# Acetyltransferase minibinder: the I7–F14 and F39–T47 helical surface

The binder covers a mostly greasy patch on the target, where two helical stretches lie side by side and a short loop adds a few polar groups. The target is a GCN5-related N-acetyltransferase from Eubacteriales, and the binder is an 86-residue minibinder. Nothing here was measured in a binding experiment: structures and rankings alike are computed.

Target sequence: MVIKIEIYELLKAFSMQKKCFKPIYEKYYDETSPCKESFAKFVSRTTKSSFQMYWIIDNSTKVGQIWIATKNDTAKLARLFVLPKYQYKGYATKAIIDIEKLYSYYNHWQLDTIKEEKKNVHLYQKLGYKPNGKEKIINDKMTITEFEKEINDERSN

Starting binder: SKVKLTPDEMLALVREFKAVMKENMDNVKAAFNEFKDPEDRKFIKRVIKVAEYGDDDDEKDFVKDLTPKQQEALYLFIVKFFAKLN

Backbone model:
Amino acid sequence: MVIKIEIYELLKAFSMQKKCFKPIYEKYYDETSPCKESFAKFVSRTTKSSFQMYWIIDNSTKVGQIWIATKNDTAKLARLFVLPKYQYKGYATKAIIDIEKLYSYYNHWQLDTIKEEKKNVHLYQKLGYKPNGKEKIINDKMTITEFEKEINDERSN
Amino acid sequence: SKVKLTPDEMLALVREFKAVMKENMDNVKAAFNEFKDPEDRKFIKRVIKVAEYGDDDDEKDFVKDLTPKQQEALYLFIVKFFAKLN
Repeated sequence: MVIKIEIYELLKAFSMQKKCFKPIYEKYYDETSPCKESFAKFVSRTTKSSFQMYWIIDNSTKVGQIWIATKNDTAKLARLFVLPKYQYKGYATKAIIDIEKLYSYYNHWQLDTIKEEKKNVHLYQKLGYKPNGKEKIINDKMTITEFEKEINDERSN
Repeated sequence: SKVKLTPDEMLALVREFKAVMKENMDNVKAAFNEFKDPEDRKFIKRVIKVAEYGDDDDEKDFVKDLTPKQQEALYLFIVKFFAKLN
């Protein structure tokens, strides 16, 4: 289940993002990591009208976040993370499905992911996302790869 | 209240506000002008004054024992200011 993040909750949302991305930073040393972002920058970037942030909720517990950015005819999964103790329990998969339903107006979907995170890559492929060939090498340990998906109006998935 | 902050969280907000406010005074004024309640406006003027003229001890003393209403005003003012940065 996903619920919109309210302005009063931005500090908590920021804190969860730092907590979730710290292990990723320690693994890859990405200087552009979300865990390095100031709260001021976080607020200025995420309060734009093209962005919507959601809590991922399990039985009133906030276990993660999923962010949507929309532009023209495209919906982008701008960010998705789950707290370490709730990872690999299906929360991310369900959140993507729920968000795709909420934004079913959009047929064209995109996301970026770390190529080297094989479990995450597998998860997106199982959901019908495919690499589109666009990559950005961050360093010798980390490459960002772009995935996309087309959702037809007639499909009941 | 909709906001509950620890003293450390309030201090971090004030310090980050202080770090960026001087070069963004038009946005400070714009964020202040979104507040209508005279009590909140009076308190927010104290936030601006502490950030502009206070030292580390003044900042620590300022965030100590704020009421729930004051904590909410502090948070919303600083967040509304940050939302105007770009």

On the target, one stretch offers I7, Y8, L10, L11 and F14; the other offers F39, A40, V43, S44 and T47, with S38 and K48 in loops at its ends. The starting binder met them with its N-terminal loop, helix 1 and helix 5. K2 and V3 lay on target Y8. In helix 1, E9 packed on L11, L13 on F39, and E16 hydrogen-bonded to S38 and to the backbone of F39 and A40. In helix 5, the Y75 side chain hydrogen-bonded to the backbone of I7 and L10, while F82 filled the space over F39, A40 and V43.

## The chain ends and helix 5

The first mutant carried K2R, P7L and N86P, and it ranked better than the starting design, so it became the parent. Binder R2 kept the packing on target Y8 that K2 had made, and the positive charge was unchanged. L7, like P7 before it, had no steady target contact, and residue 86 only grazed the target, shifting from K48 to S44. The contacts do not explain the gain, and the three edits were not separated.

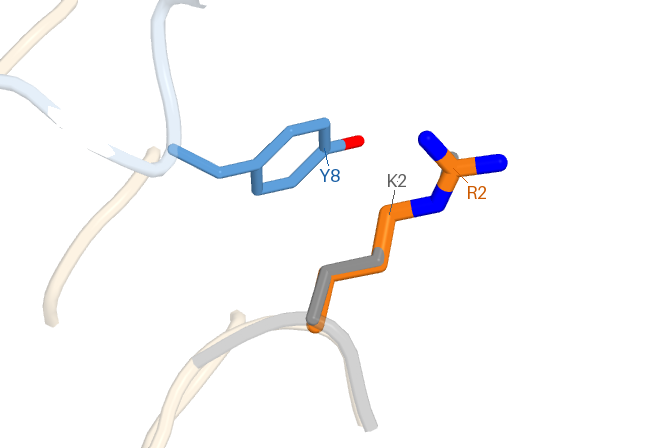
Close-up of K2R beside target Y8, with the old side chain in gray, the new one in orange and the target in blue. The close-ups each come from a single predicted structure, whose polar contacts are dashed; the text goes by what most predictions agree on, which may be fewer bonds.

The next mutant combined R2K, L76N and V79I. It ranked worse, and the parent stayed. K2 still packed on target Y8, but N76 lost the contact L76 had made there. I79 moved from I7 and F39 to L10, F39 and V43. Swapping a greasy side chain for a polar one at position 76 probably suited this surface poorly, though three edits share the result.

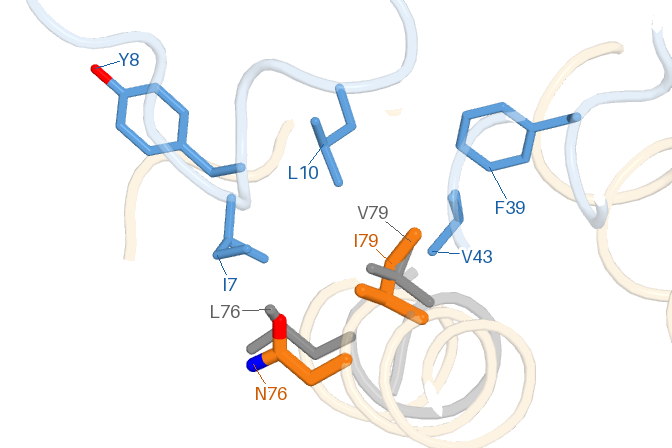
Close-up of L76N and V79I, with target residues I7, Y8, L10, F39 and V43.

## Y75 and the I7–L11 stretch

Y75D and A83V were tried together, and the mutant ranked far worse; the parent was kept. In the parent, the Y75 side chain hydrogen-bonded to the backbone of target I7, Y8 and L10 and packed on I7 and Y8, while A83 sat against T47. The model gave no reliable pose for the mutant, so its new contacts cannot be read. A short, charged aspartate in place of a large aromatic ring is a plausible cause.

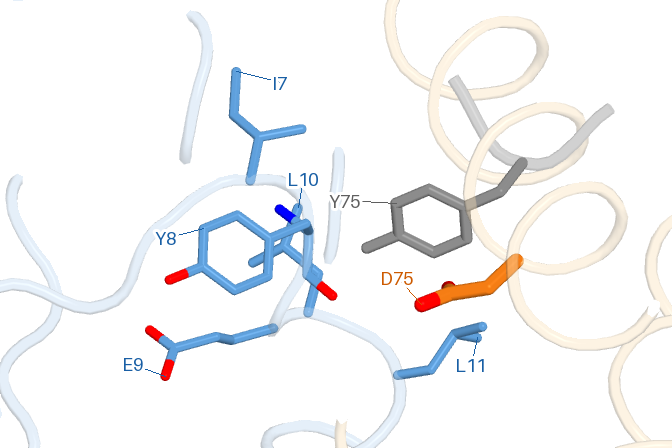
Close-up of Y75D, with target residues I7, Y8, E9, L10 and L11.

With E16R and Y75H, the mutant ranked worse and was not carried forward. The binder settled in a different pose. R16 left S38, F39 and A40 for I7, V43, T46 and T47, hydrogen-bonding to T46, while H75 bonded to the backbone of A40 rather than to the I7–L10 stretch. Reversing the charge at position 16 may have helped shift the binder, but the histidine could have done so too.

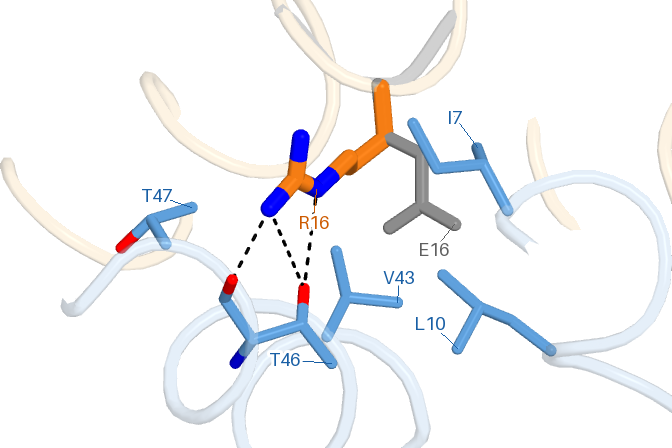
Close-up of E16R, the old binder laid onto the new pose, with target residues I7, L10, V43, T46 and T47.

A mutant with E9W, Y75F and L76Y ranked far worse, leaving the parent in place. W9 kept the contact with target L11 and added F14, and Y76 exchanged Y8 for I7. F75 still packed, now on Y8 and L11, but its hydrogen bonds were gone. Phenylalanine has no hydroxyl to make them, which may account for part of the drop.

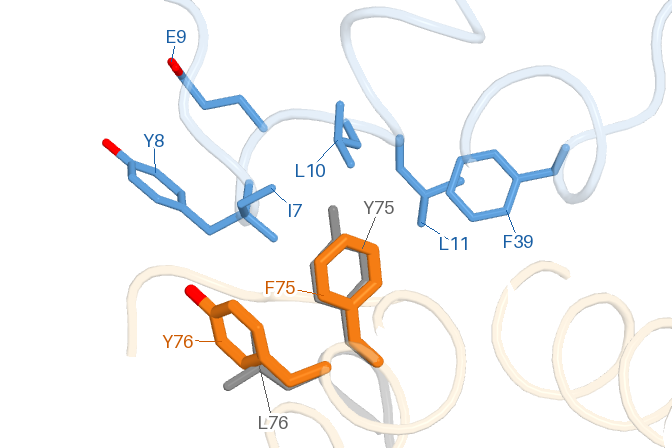
Close-up of Y75F and L76Y, with target residues I7, Y8, E9, L10, L11 and F39.

Y75F came up again, this time with A83V, and that mutant too ranked far worse than the unchanged parent. V83 held the T47 contact of A83. F75 again packed on target Y8 and L11 without hydrogen bonds, and E16 lost its bond to S38. The missing hydroxyl is again a likely contributor, although the bulkier V83 cannot be excluded.

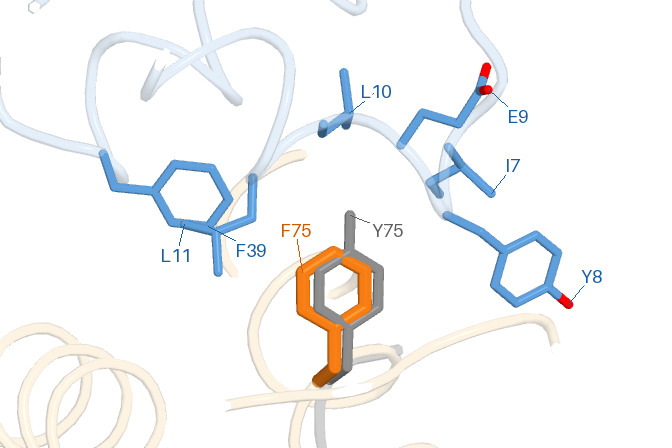
Close-up of Y75F, with target residues I7, Y8, E9, L10, L11 and F39.

## Across helices 1 and 5

E16Y and F82L gave a mutant that ranked far worse, and the parent stood. Y16 packed on F39 but made none of E16's hydrogen bonds to S38, F39 and A40. L82 still reached F39, A40 and V43, exactly the residues F82 had touched. The loss of polar contacts at position 16 is one possible reason; a smaller, non-aromatic side chain at position 82 is another.

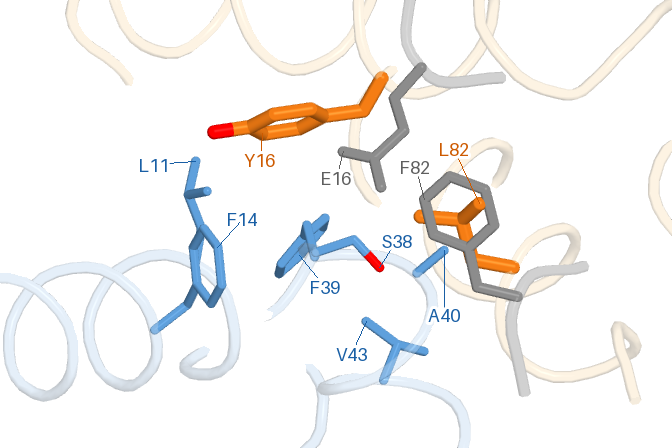
Close-up of E16Y and F82L, with target residues L11, F14, S38, F39, A40 and V43.

The mutant with E9N, Y75F and F82L also ranked far worse, and the parent did not change. N9 kept its packing on target L11, and L82 kept all three of its contacts. F75 packed on Y8 alone and lost the hydrogen bonds, while E16 let go of S38. New backbone bonds from L85 and P86 to S44 did not make up for this in the predicted ranking. Losing the Y75 hydroxyl fits the result, but does not prove its source.

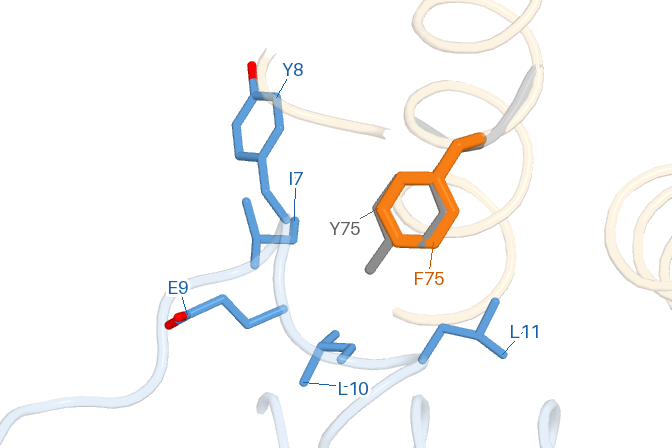
Close-up of Y75F, with target residues I7, Y8, E9, L10 and L11.

Next came Y75S with L76M, which ranked far worse, so the parent remained. No dependable pose emerged, and the fate of the old contacts with I7, Y8 and L10 is therefore unknown. Serine keeps a hydroxyl but is much smaller than tyrosine and has no ring, so it probably could not fill the same space.

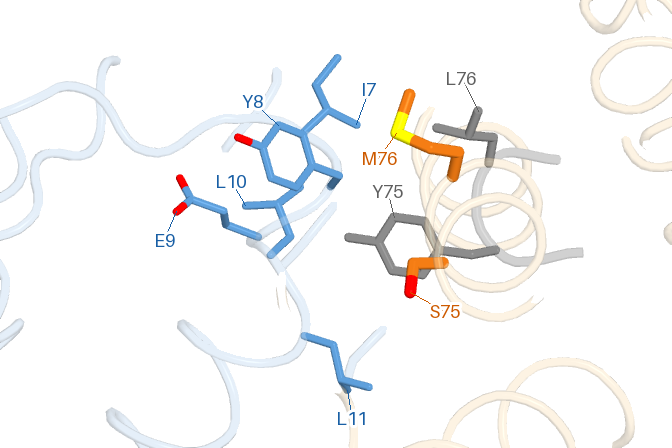
Close-up of Y75S and L76M, with target residues I7, Y8, E9, L10 and L11.

F82V and A83S together ranked far worse, and the parent was retained. V82 kept A40 and V43 but lost F39, and S83 only brushed V43 and T47. E16 lost its bonds to S38 and F39, although binder E9 gained a salt bridge with target K12. The smaller valine probably left part of the greasy surface unfilled.

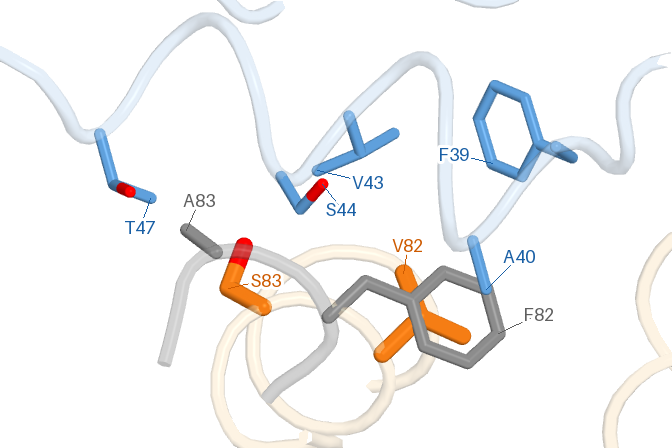
Close-up of F82V and A83S, with target residues F39, A40, V43, S44 and T47.

The mutant with E9V, Y75V and A83P ranked far worse and was dropped. It took up a different pose, in which V9 packed on L11 and F39, V75 merely grazed V43 and T47, and P83 had no steady contact. Valine can neither hydrogen-bond through its side chain nor match the size of tyrosine, and proline can disturb a helix; either may have mattered.

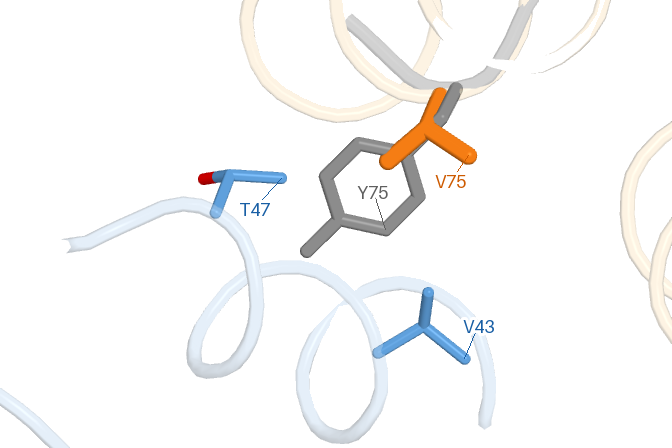
Close-up of Y75V, the old binder laid onto the new pose, with target residues V43 and T47.

R2M, E72V and Y75W were then combined. This mutant ranked far worse, and the parent held. M2 and V72 both lost their contacts with target Y8. W75 packed on L10, L11 and F39 but made no hydrogen bonds to the I7–L10 backbone. Aromatic bulk alone was apparently no substitute for tyrosine, though the losses around Y8 may also have counted.

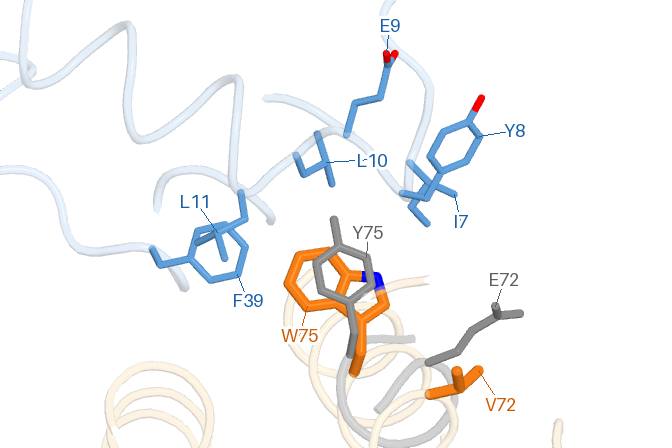
Close-up of Y75W and E72V, with target residues I7, Y8, E9, L10, L11 and F39.

The trio L5I, V79F and F82R ranked far worse, with no change of parent. The parent's V79 packed on I7 and F39, its F82 on F39, A40 and V43, and its L5 only grazed L11. The mutant had no trustworthy pose. Placing a charged arginine where F82 had met a greasy surface is the likeliest problem, but V79F was not tested apart from it.

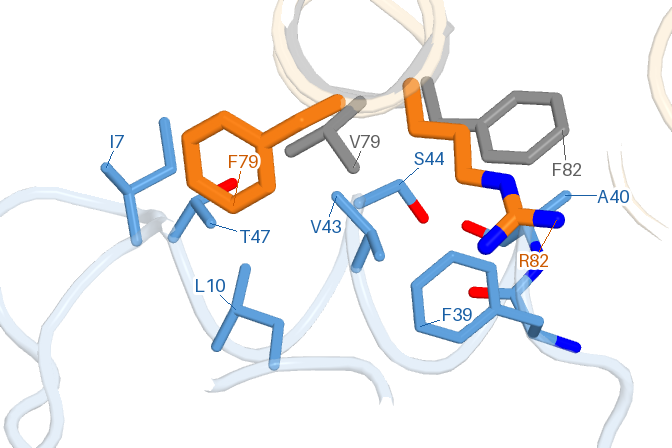
Close-up of V79F and F82R, the variant laid onto the earlier design's pose, with target residues I7, L10, F39, A40, V43, S44 and T47.

## Helix 1 over L11, F14 and F39

A12F and A51G ranked better together, and this mutant became the new parent. A12 had touched nothing on the target, whereas F12 packed on L11, F14 and F39. Position 51, in helix 3, had no steady contact before or after. E16 gave up its bonds to S38 and A40 but kept the one to the F39 backbone. The added aromatic packing is a reasonable explanation, though A51G was never tested separately.

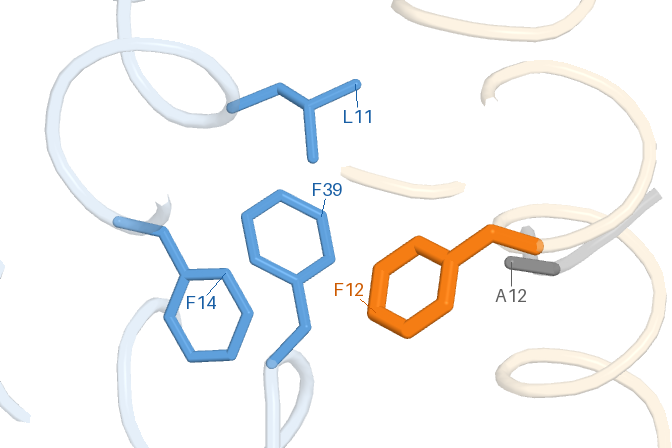
Close-up of A12F, with target residues L11, F14 and F39.

## The end of helix 5

L76I, F82I and L85A, made on the new parent, ranked far worse, so that parent stayed. I76 lost target Y8, and A85 lost the backbone hydrogen bond L85 had made to K48. I82 still touched F39, A40 and V43, while E16 lost F39. Isoleucine is smaller than phenylalanine and lacks its ring, which may have weakened the predicted packing, but the three edits cannot be told apart.

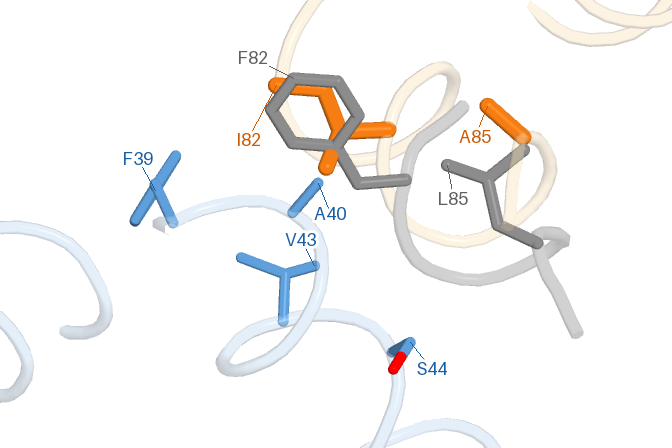
Close-up of F82I and L85A, with target residues F39, A40, V43 and S44.

## Residues away from the contact face

E59F in helix 4 and A73V in helix 5 ranked about the same as the parent, which was kept. Neither position had a steady target contact before or after the edits, which fits the flat result.

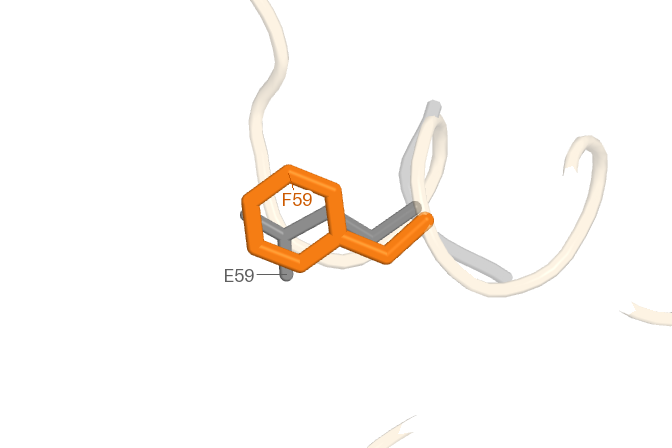
Close-up of E59F, with no target residue near enough to be drawn.

V14L in helix 1 and D61E in helix 4 also left the ranking essentially level, and the parent was unchanged. Both swaps were conservative, one greasy and one acidic, at positions that did not touch the target.

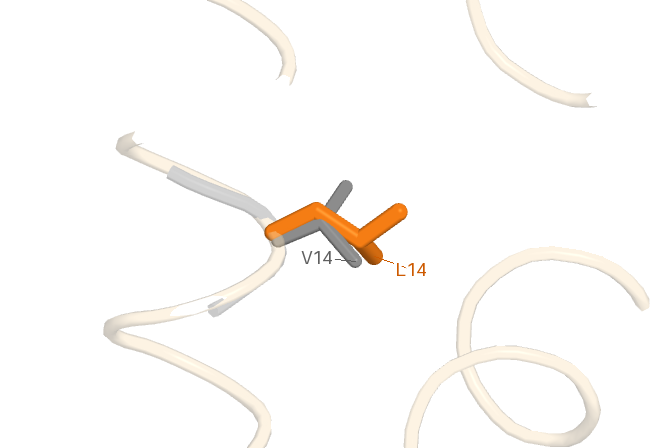
Close-up of V14L, with no target residue near enough to be drawn.

V14L returned with L66F, in the loop before helix 5, and the mutant again matched the parent, which stayed in place. Neither residue met the target, so the contacts gave no reason to expect a shift.

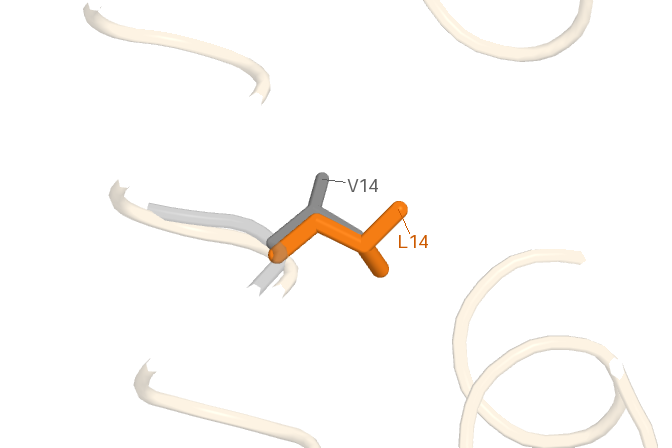
Close-up of V14L in the pairing with L66F, with no target residue near enough to be drawn.

## The final interface

The best-ranked design was the parent that carried K2R, P7L, A12F, A51G and N86P. It ranked better than the starting binder, and its interface was modelled with confidence.

Final binder: SRVKLTLDEMLFLVREFKAVMKENMDNVKAAFNEFKDPEDRKFIKRVIKVGEYGDDDDEKDFVKDLTPKQQEALYLFIVKFFAKLP

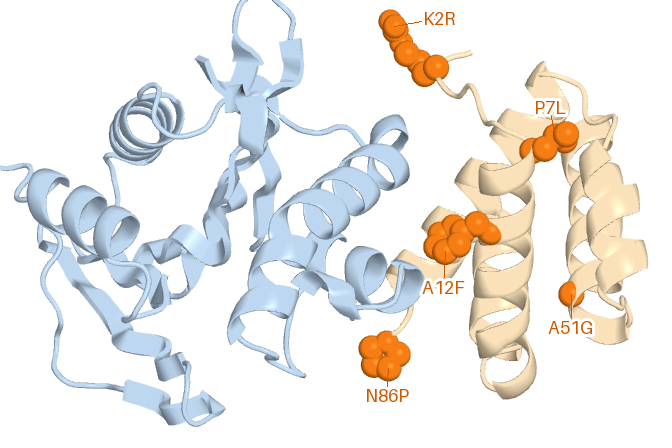
The whole final complex, with the target in pale blue, the binder in pale orange and the side chains that differ from the start as orange spheres.

## What this target wants from a binder

The predictions favor a tyrosine at binder position 75, which can pack on target I7 and Y8 while its side chain hydrogen-bonds to the nearby backbone. Every mutant that replaced it ranked worse, whether with phenylalanine, tryptophan, histidine, valine, serine or aspartate. Each also carried other edits, so the size of its own effect remains open.

Position 82 appears to want phenylalanine over F39, A40 and V43. Leucine, isoleucine, valine and arginine all came with far worse rankings, again in company. Leucine and isoleucine kept the same contacts, so a list of touched residues is not enough to judge a side chain.

A large aromatic at position 12, reaching L11, F14 and F39, is favored with some doubt, because A51G came with it. Leucine at 76 looks safest near Y8, and a small alanine at 83 suits T47, but neither position was tested alone. Glutamate at 16 is worth keeping for its bond to the F39 backbone; its bond to S38 seems dispensable, since the best design lacks it. At position 2, arginine or lysine can pack on Y8.

What to avoid, on these predictions, is charge or lost bulk at the greasy centre of helix 5. Edits at positions 14, 59, 61, 66 and 73, away from the target, changed little and offer no clear route to a better-ranked interface.